The binder covered a mostly helical surface on a DUF4351 domain-containing protein from Candidatus Viridilinea mediisalina, where a patch of leucines and valines lay among charged and polar side chains, several of them arginines.

Target sequence: MKLLDVDRAMLDASSNPVAMVVLLHRDAQETRGKPEERMQRKLAHFRSFFRKGYRAEDLRLLYRLLDQLLRLNEYMNEQVRATMHQIEQEEVEMDTFVTSIEELAAKEGEARGLVKGLTQGQAALLLHQVERRFGPPPPEVQQRVATLAADELLALAEALFVFASMDDVKAWLKL

Starting minibinder, 79 residues: PSFDEEIKEVIEMLVALLKKSGSFNDPAFKDEAVDLIKYHFEDLYGDDDDDDDDDDDDEDELEEFLEEFEEAVEELAKA

Here is the predicted structure of the unmutated complex.
Amino acid sequence: MKLLDVDRAMLDASSNPVAMVVLLHRDAQETRGKPEERMQRKLAHFRSFFRKGYRAEDLRLLYRLLDQLLRLNEYMNEQVRATMHQIEQEEVEMDTFVTSIEELAAKEGEARGLVKGLTQGQAALLLHQVERRFGPPPPEVQQRVATLAADELLALAEALFVFASMDDVKAWLKL
Amino acid sequence: PSFDEEIKEVIEMLVALLKKSGSFNDPAFKDEAVDLIKYHFEDLYGDDDDDDDDDDDDEDELEEFLEEFEEAVEELAKA
Repeated sequence: MKLLDVDRAMLDASSNPVAMVVLLHRDAQETRGKPEERMQRKLAHFRSFFRKGYRAEDLRLLYRLLDQLLRLNEYMNEQVRATMHQIEQEEVEMDTFVTSIEELAAKEGEARGLVKGLTQGQAALLLHQVERRFGPPPPEVQQRVATLAADELLALAEALFVFASMDDVKAWLKL
Repeated sequence: PSFDEEIKEVIEMLVALLKKSGSFNDPAFKDEAVDLIKYHFEDLYGDDDDDDDDDDDDEDELEEFLEEFEEAVEELAKA
């Protein structure tokens, strides 16, 4: 158990897509005969592919491997496809938001006064996303997010994809 | 698509990933890919009922797939 956790963490941290192949294979073996767990792991991997920043070509290969290795019955496949479509729409929205933050950060060196205003705008947009997903953020969350630098806002925006509740947001902010 | 086509597709995907990653010289990743091909073959062709028939044909097909993979990886090492 502990050794498997260490090996998994090392594979998860790798930017090499072959490491993801190893994780897919292990999950396929571990979830044999456990279709509910297999479905959950399949969706978790699908979300992970977006966060790791794989090139589109590699992403396509990994999606096809995921589908072939973690086989499910037709009913569960339909549920997975519907959820994957939903995840793709969410990730596209977040990628657009993240790209906008990166573009603003790249322009910061030429307009310092504008940079402060844009960072405040980025924080407001991020808090709107939090509110849409988890409800109104408490004042301590609002205040902490308002103090984040542009790279920290970007990191939080990327982490938001995997949060399940406001408690995850608070934990990331160390509240 | 047939089970053979699905296995060949997995082999092609593994070879492509090994090529792009430069991992085709790493025995640990090559061994993992072989194990994955075996797993996928058994998952697709696996016996769902008790069948005591000799499975020589399945083992020959699996060996052919493994040879196809090994040859493709060897071609990567030559490039």

Two binder helices met this surface. Helix 1 laid V10, M13, L14 and L17 across a patch that included the target's P17, V21, L61 and L65, while helix 2 ran from the target's V18 past H25 and L69 to R71.

All structures and outcomes here were computed rather than measured, so experiments might tell a different story. At each step a script edited the best design so far, called the template, and the variant was compared with it.

## Step 1: L17Y and D43N

Together, L17Y and D43N were predicted to weaken binding greatly. In the template, binder L17 rested against the target's P17 and L61, and binder D43 formed a salt bridge with target R71. The variant could not be placed reliably. Tyrosine may have crowded a leucine-sized site, and asparagine lacks the charge for a salt bridge, but the two effects could not be separated. Neither edit was kept.

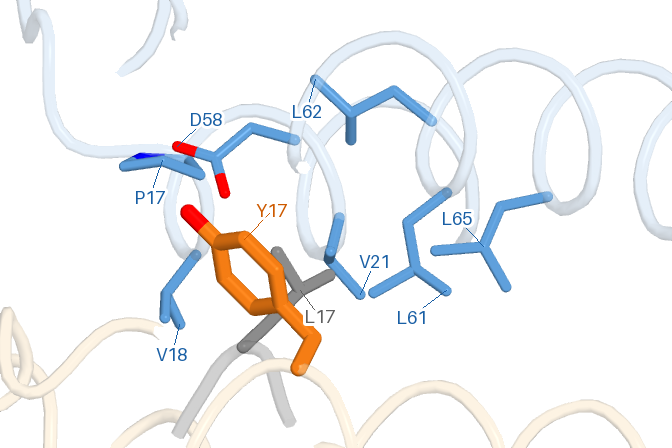
L17Y, with the old side chain in gray, the new one in orange and target residues, including P17, V18 and L61, in blue. In every panel, a dashed line is a polar contact in that particular model; some don't hold up in repeat predictions, and the text doesn't count them.

## Step 2: D35P and L44I

The variant carrying D35P and L44I was a far poorer predicted binder and was dropped. Binder D35 had only grazed target H25, and binder L44 had leaned on target R71; afterwards no clear binding mode emerged. Proline lacks the backbone hydrogen that a helix uses for bonding and may have distorted helix 2, though the isoleucine could also have contributed.

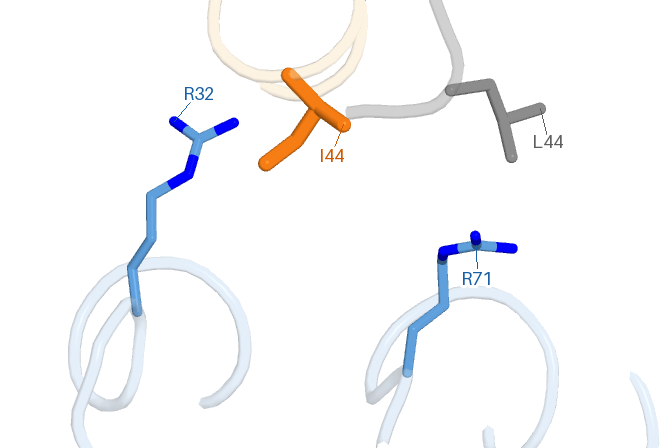
L44I near target R32 and R71, overlaid on the template's pose.

## Step 3: S21T

S21T was predicted to strengthen binding. The serine, on binder helix 1, had hardly reached the target's N16 and V18, whereas threonine settled against both and against P17. Threonine keeps the hydroxyl and adds a methyl group, which probably filled a small gap beside the hydrophobic patch. This variant became the template.

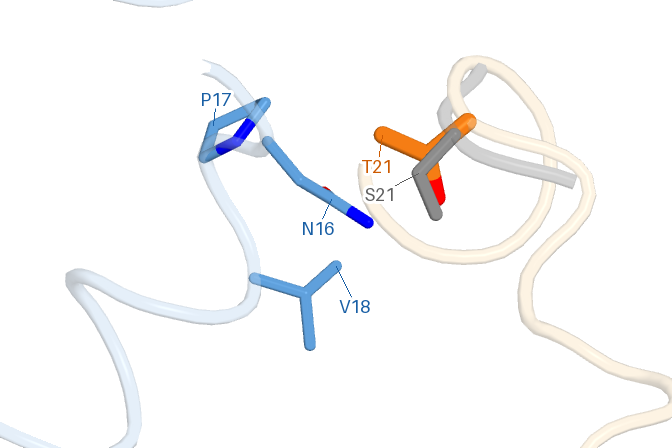
S21T beside target N16, P17 and V18.

## Step 4: D43G

With D43G, the modelled interaction got weaker. Binder D43 had held target R71 through a salt bridge and a backbone hydrogen bond, while glycine made no lasting contact. The neighbouring binder L44 also lost touch with R71, and binder K20 came against target D58 and near the like-charged R55. Losing the hold on R71 was the likeliest cause, perhaps compounded by glycine's tendency to loosen helices. D43 stayed.

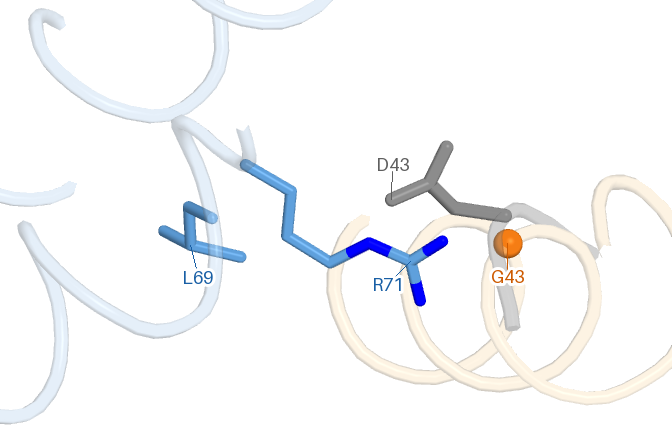
D43G with target L69 and R71.

## Step 5: E9Y and D47E

E9Y with D47E came out behind in the prediction. On binder helix 1, E9 had made a salt bridge to target R64 and a hydrogen bond to Q68; tyrosine lay against R64 and hydrogen-bonded to it alone. In the binder's loop, D47 had paired with target R71, but glutamate found no stable partner. A new salt bridge from binder D35 to target K2 apparently did not repay these losses, and the template stood.

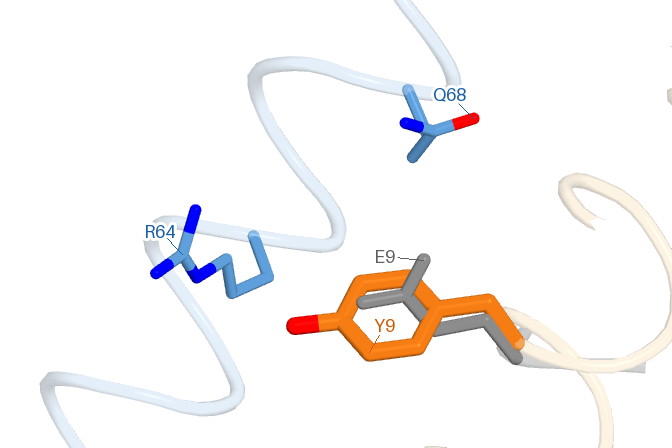
E9Y with target R64 and Q68.

## Step 6: F29Y

F29Y gave a better predicted binder and was carried forward. On binder helix 2, phenylalanine had touched the target's L3 and V18, while tyrosine touched V18 and V22. The added hydroxyl showed no hydrogen bond to the target, so the gain may have come from how the ring sat on the two valines.

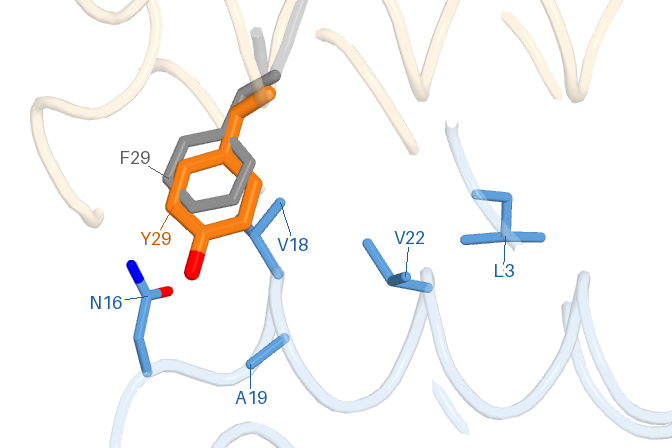
F29Y among target L3, V18 and V22.

## Step 7: L14I and D43G

Combining L14I with D43G made the modelled interaction much weaker, with no dependable pose, and both were discarded. Binder L14 had only brushed target V21, while D43 had again been bonded to target R71. D43G alone had cost less on the previous template, which suggested that the isoleucine added harm of its own.

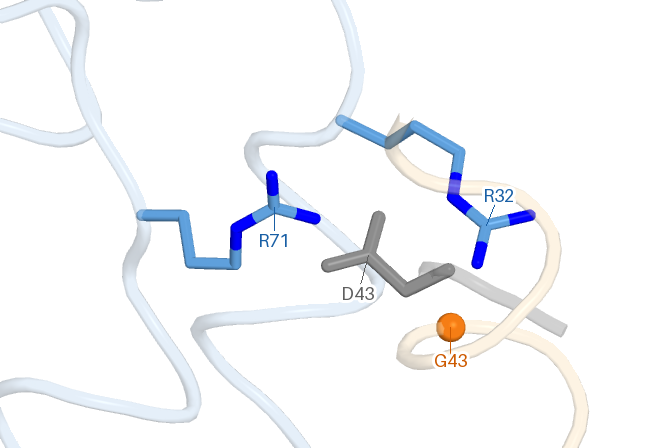
D43G near target R32 and R71, overlaid on the template's pose.

## Step 8: Y39D

Y39D fell far behind in the prediction. From binder helix 2, Y39 had spread over the target's H25, A28, Q29, R32 and L69, hydrogen-bonding to R38 and the backbone of A28. The aspartate variant had no well-defined place on the target. An acid might seem suited to nearby arginines, but this one was probably too short to replace either the ring's broad surface or the hydroxyl's reach. Y39 was retained.

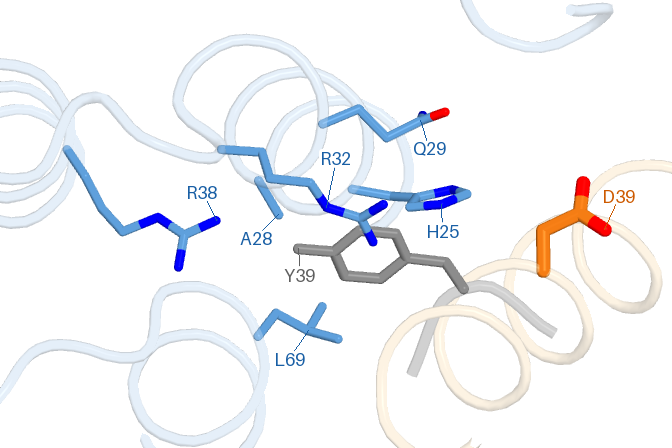
Y39D overlaid on the template's pose, with target H25, A28, Q29, R32, R38 and L69.

## Step 9: E32Q

E32Q was predicted to weaken binding and was not kept. Binder E32 had lain against the target's L3 and V22, and glutamine kept only V22. Further along helix 2, Y39 lost its contact with target L69, and D43 its backbone hydrogen bond to target R71. The edit removed a charge with little change in size, yet no salt bridge had been seen here, so a subtle shift of the helix was only a tentative explanation.

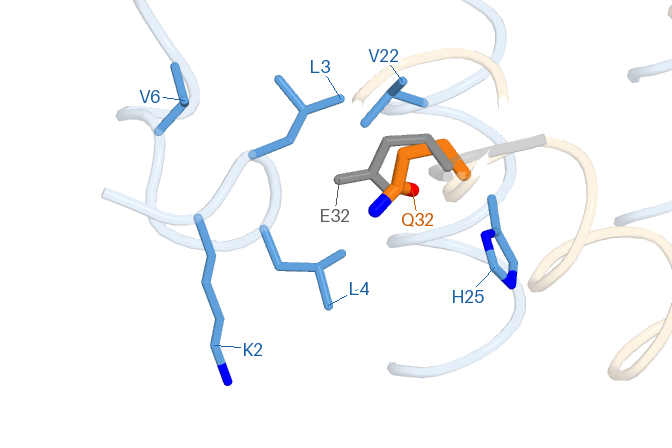
E32Q with target K2, L3, V22 and H25.

## Step 10: E6L

E6L produced a much poorer predicted binder, whose position on the target was uncertain. In the template, E6 on binder helix 1 merely skimmed target Q68, which did not explain so large a loss. It had formed a salt bridge with target R71 in the starting design, however, so its charge may still have mattered. The glutamate stayed.

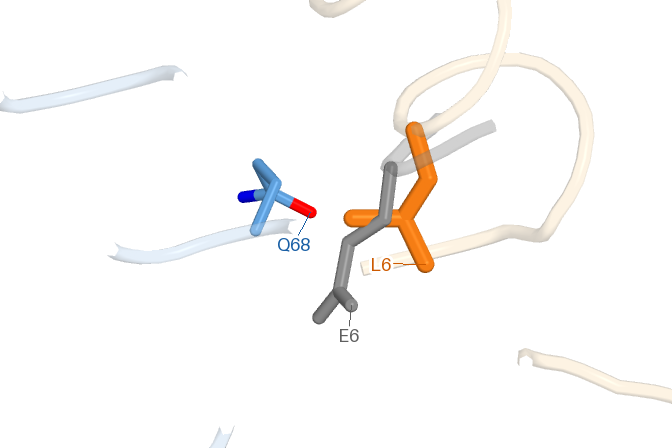
E6L beside target Q68.

## Step 11: L36S

The modelled interaction got far weaker with L36S, and the edit was rejected. L36, on binder helix 2, had nestled against the target's H25 and L69; with serine, no convincing complex was found. A small polar side chain probably left a hollow where leucine had supplied nonpolar bulk.

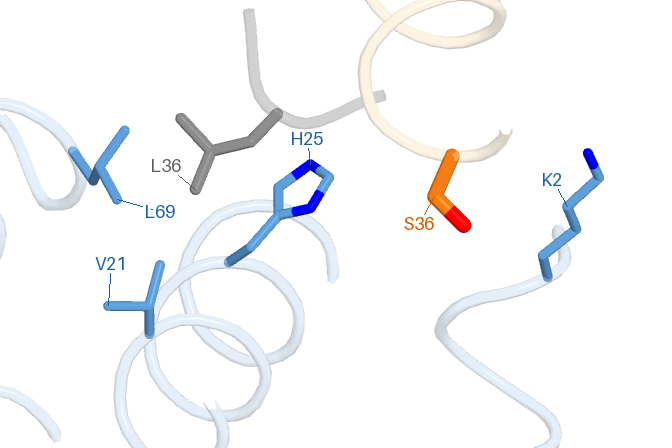
L36S near target V21, H25 and L69, overlaid on the template's pose.

## Step 12: Y29R

Y29R was predicted to weaken binding sharply. Binder Y29 had covered the target's V18 and V22, and the arginine variant could not be positioned with any certainty. Both phenylalanine and tyrosine had been accommodated here, suggesting that the valines suited an aromatic ring and offered nothing to offset burying a charge. The template kept Y29.

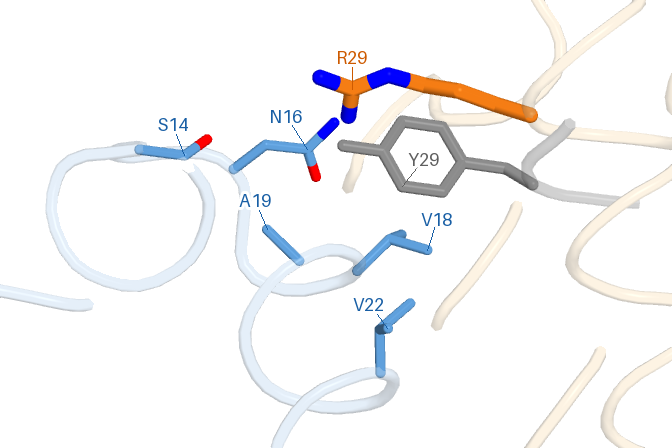
Y29R near target N16, V18 and V22, overlaid on the template's pose.

## Step 13: M13L and K20S

M13L and K20S, both on binder helix 1, came out ahead in the prediction and entered the template. Leucine met the same target residues as methionine: L61, R64 and L65. Binder K20 had formed salt bridges with the target's E57 and D58 but sat near the positive R55; serine instead hydrogen-bonded to R55 and D58.

Binder L14, A16 and L17 gained contacts with target L65, L61 and V18 respectively, while binder V10, T21 and Y39 lost theirs with target L65, N16 and R32. Relief of charge repulsion or a better-seated helix could explain the gain, but neither edit was tested alone.

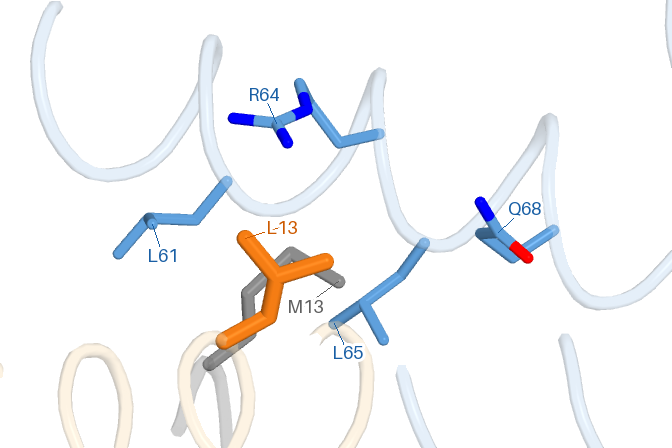
M13L against target L61, R64 and L65.

## Step 14: E6R

E6R made a far poorer predicted binder and was set aside. In this template binder E6 formed a salt bridge with target R71, and arginine replaced that attraction with two positive charges close together. Since neutral leucine had also fared badly, the position appeared to need its negative charge.

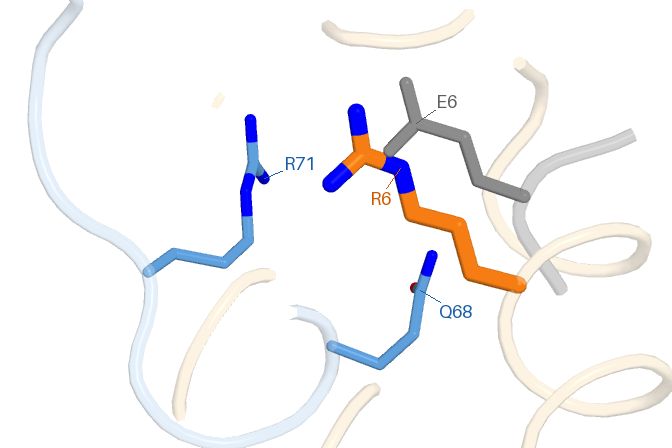
E6R with target Q68 and R71.

## Step 15: L14I

On its own, L14I left the modelled interaction much weaker, so leucine remained. Binder L14 had pressed against target L65, which isoleucine scarcely reached, and binder H40 lost its contact with target Q68. Isoleucine is just as large but branches closer to the backbone, so shape seemed to matter here. This agreed with step 7, although the contact changes were modest for such a large effect.

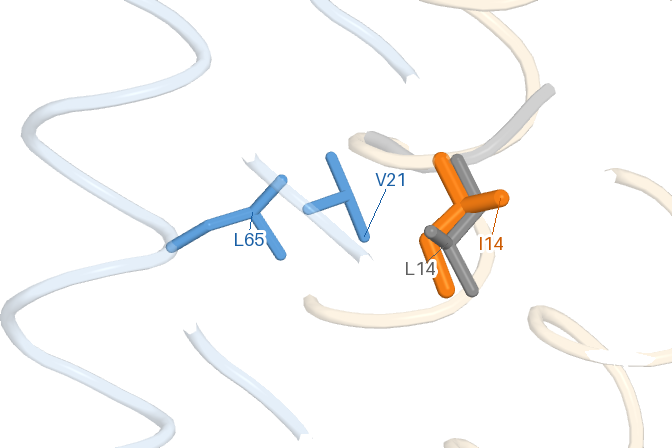
L14I with target V21 and L65.

## Step 16: L36I and H40K

L36I together with H40K was predicted to strengthen binding, and both were kept. On binder helix 2, isoleucine preserved leucine's contacts with the target's H25 and L69. Binder H40 had rested on target Q68 and L69; lysine lay along Q68 and hydrogen-bonded to its side chain and backbone, despite approaching the positive R71.

Hydrogen bonds also appeared from binder E32 to target H25, and from binder Y39 to target R38 and the backbone of L69. This richer network may have outweighed the repulsion, though the credit could not be assigned to either edit.

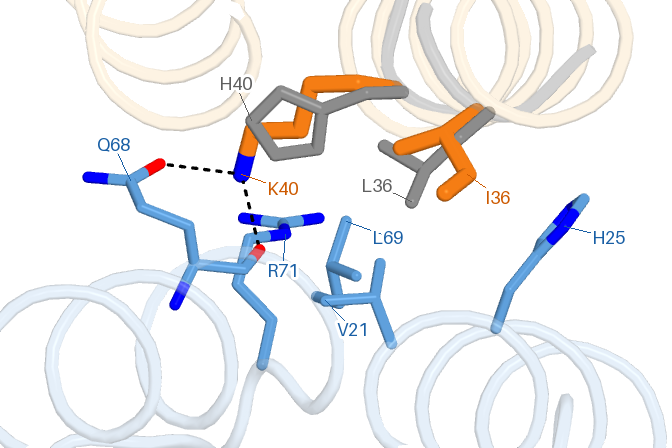
L36I and H40K with target H25, Q68, L69 and R71.

## What the predictions favor

The best design overall came from step 16. It carried M13L, K20S, S21T, F29Y, L36I and H40K, and was a far better predicted binder than the start, with a well-defined modelled interface.

Final sequence: PSFDEEIKEVIELLVALLKSTGSFNDPAYKDEAVDIIKYKFEDLYGDDDDDDDDDDDDEDELEEFLEEFEEAVEELAKA

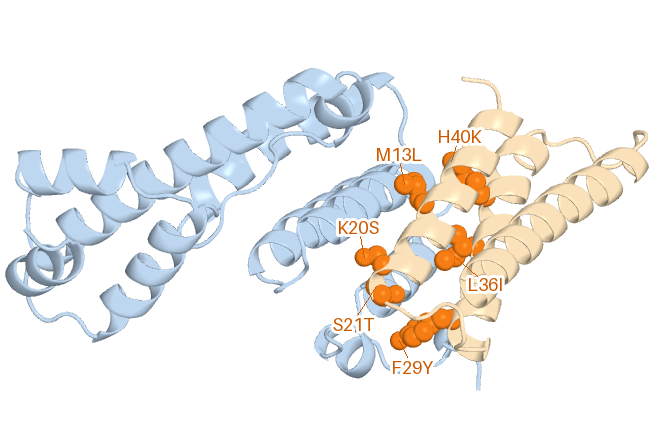
The final complex, with the target in pale blue, the binder in pale orange and side chains that differ from the start as orange spheres.

On binder helix 1, the predictions favored leucines at 13, 14 and 17 over the target's P17, V18, L61 and L65, with threonine at 21 extending that cover. On helix 2, they favored tyrosine at 29 against target V18, leucine or isoleucine at 36 against target H25 and L69, and tyrosine at 39 reaching to target R38.

Around this core, they favored acids at binder positions 6 and 43 near target R71 and at 9 near target R64, along with glutamate at 32 by target H25. Serine at 20 and lysine at 40 supplied hydrogen bonds, though each was tested only with a partner edit.

The changes to avoid, by these predictions, were removing or reversing those acidic charges, putting small polar or charged side chains at 29, 36 or 39, and swapping leucine for isoleucine at 14. Paired edits also cast doubt on a bulky ring at 17 and a proline within helix 2.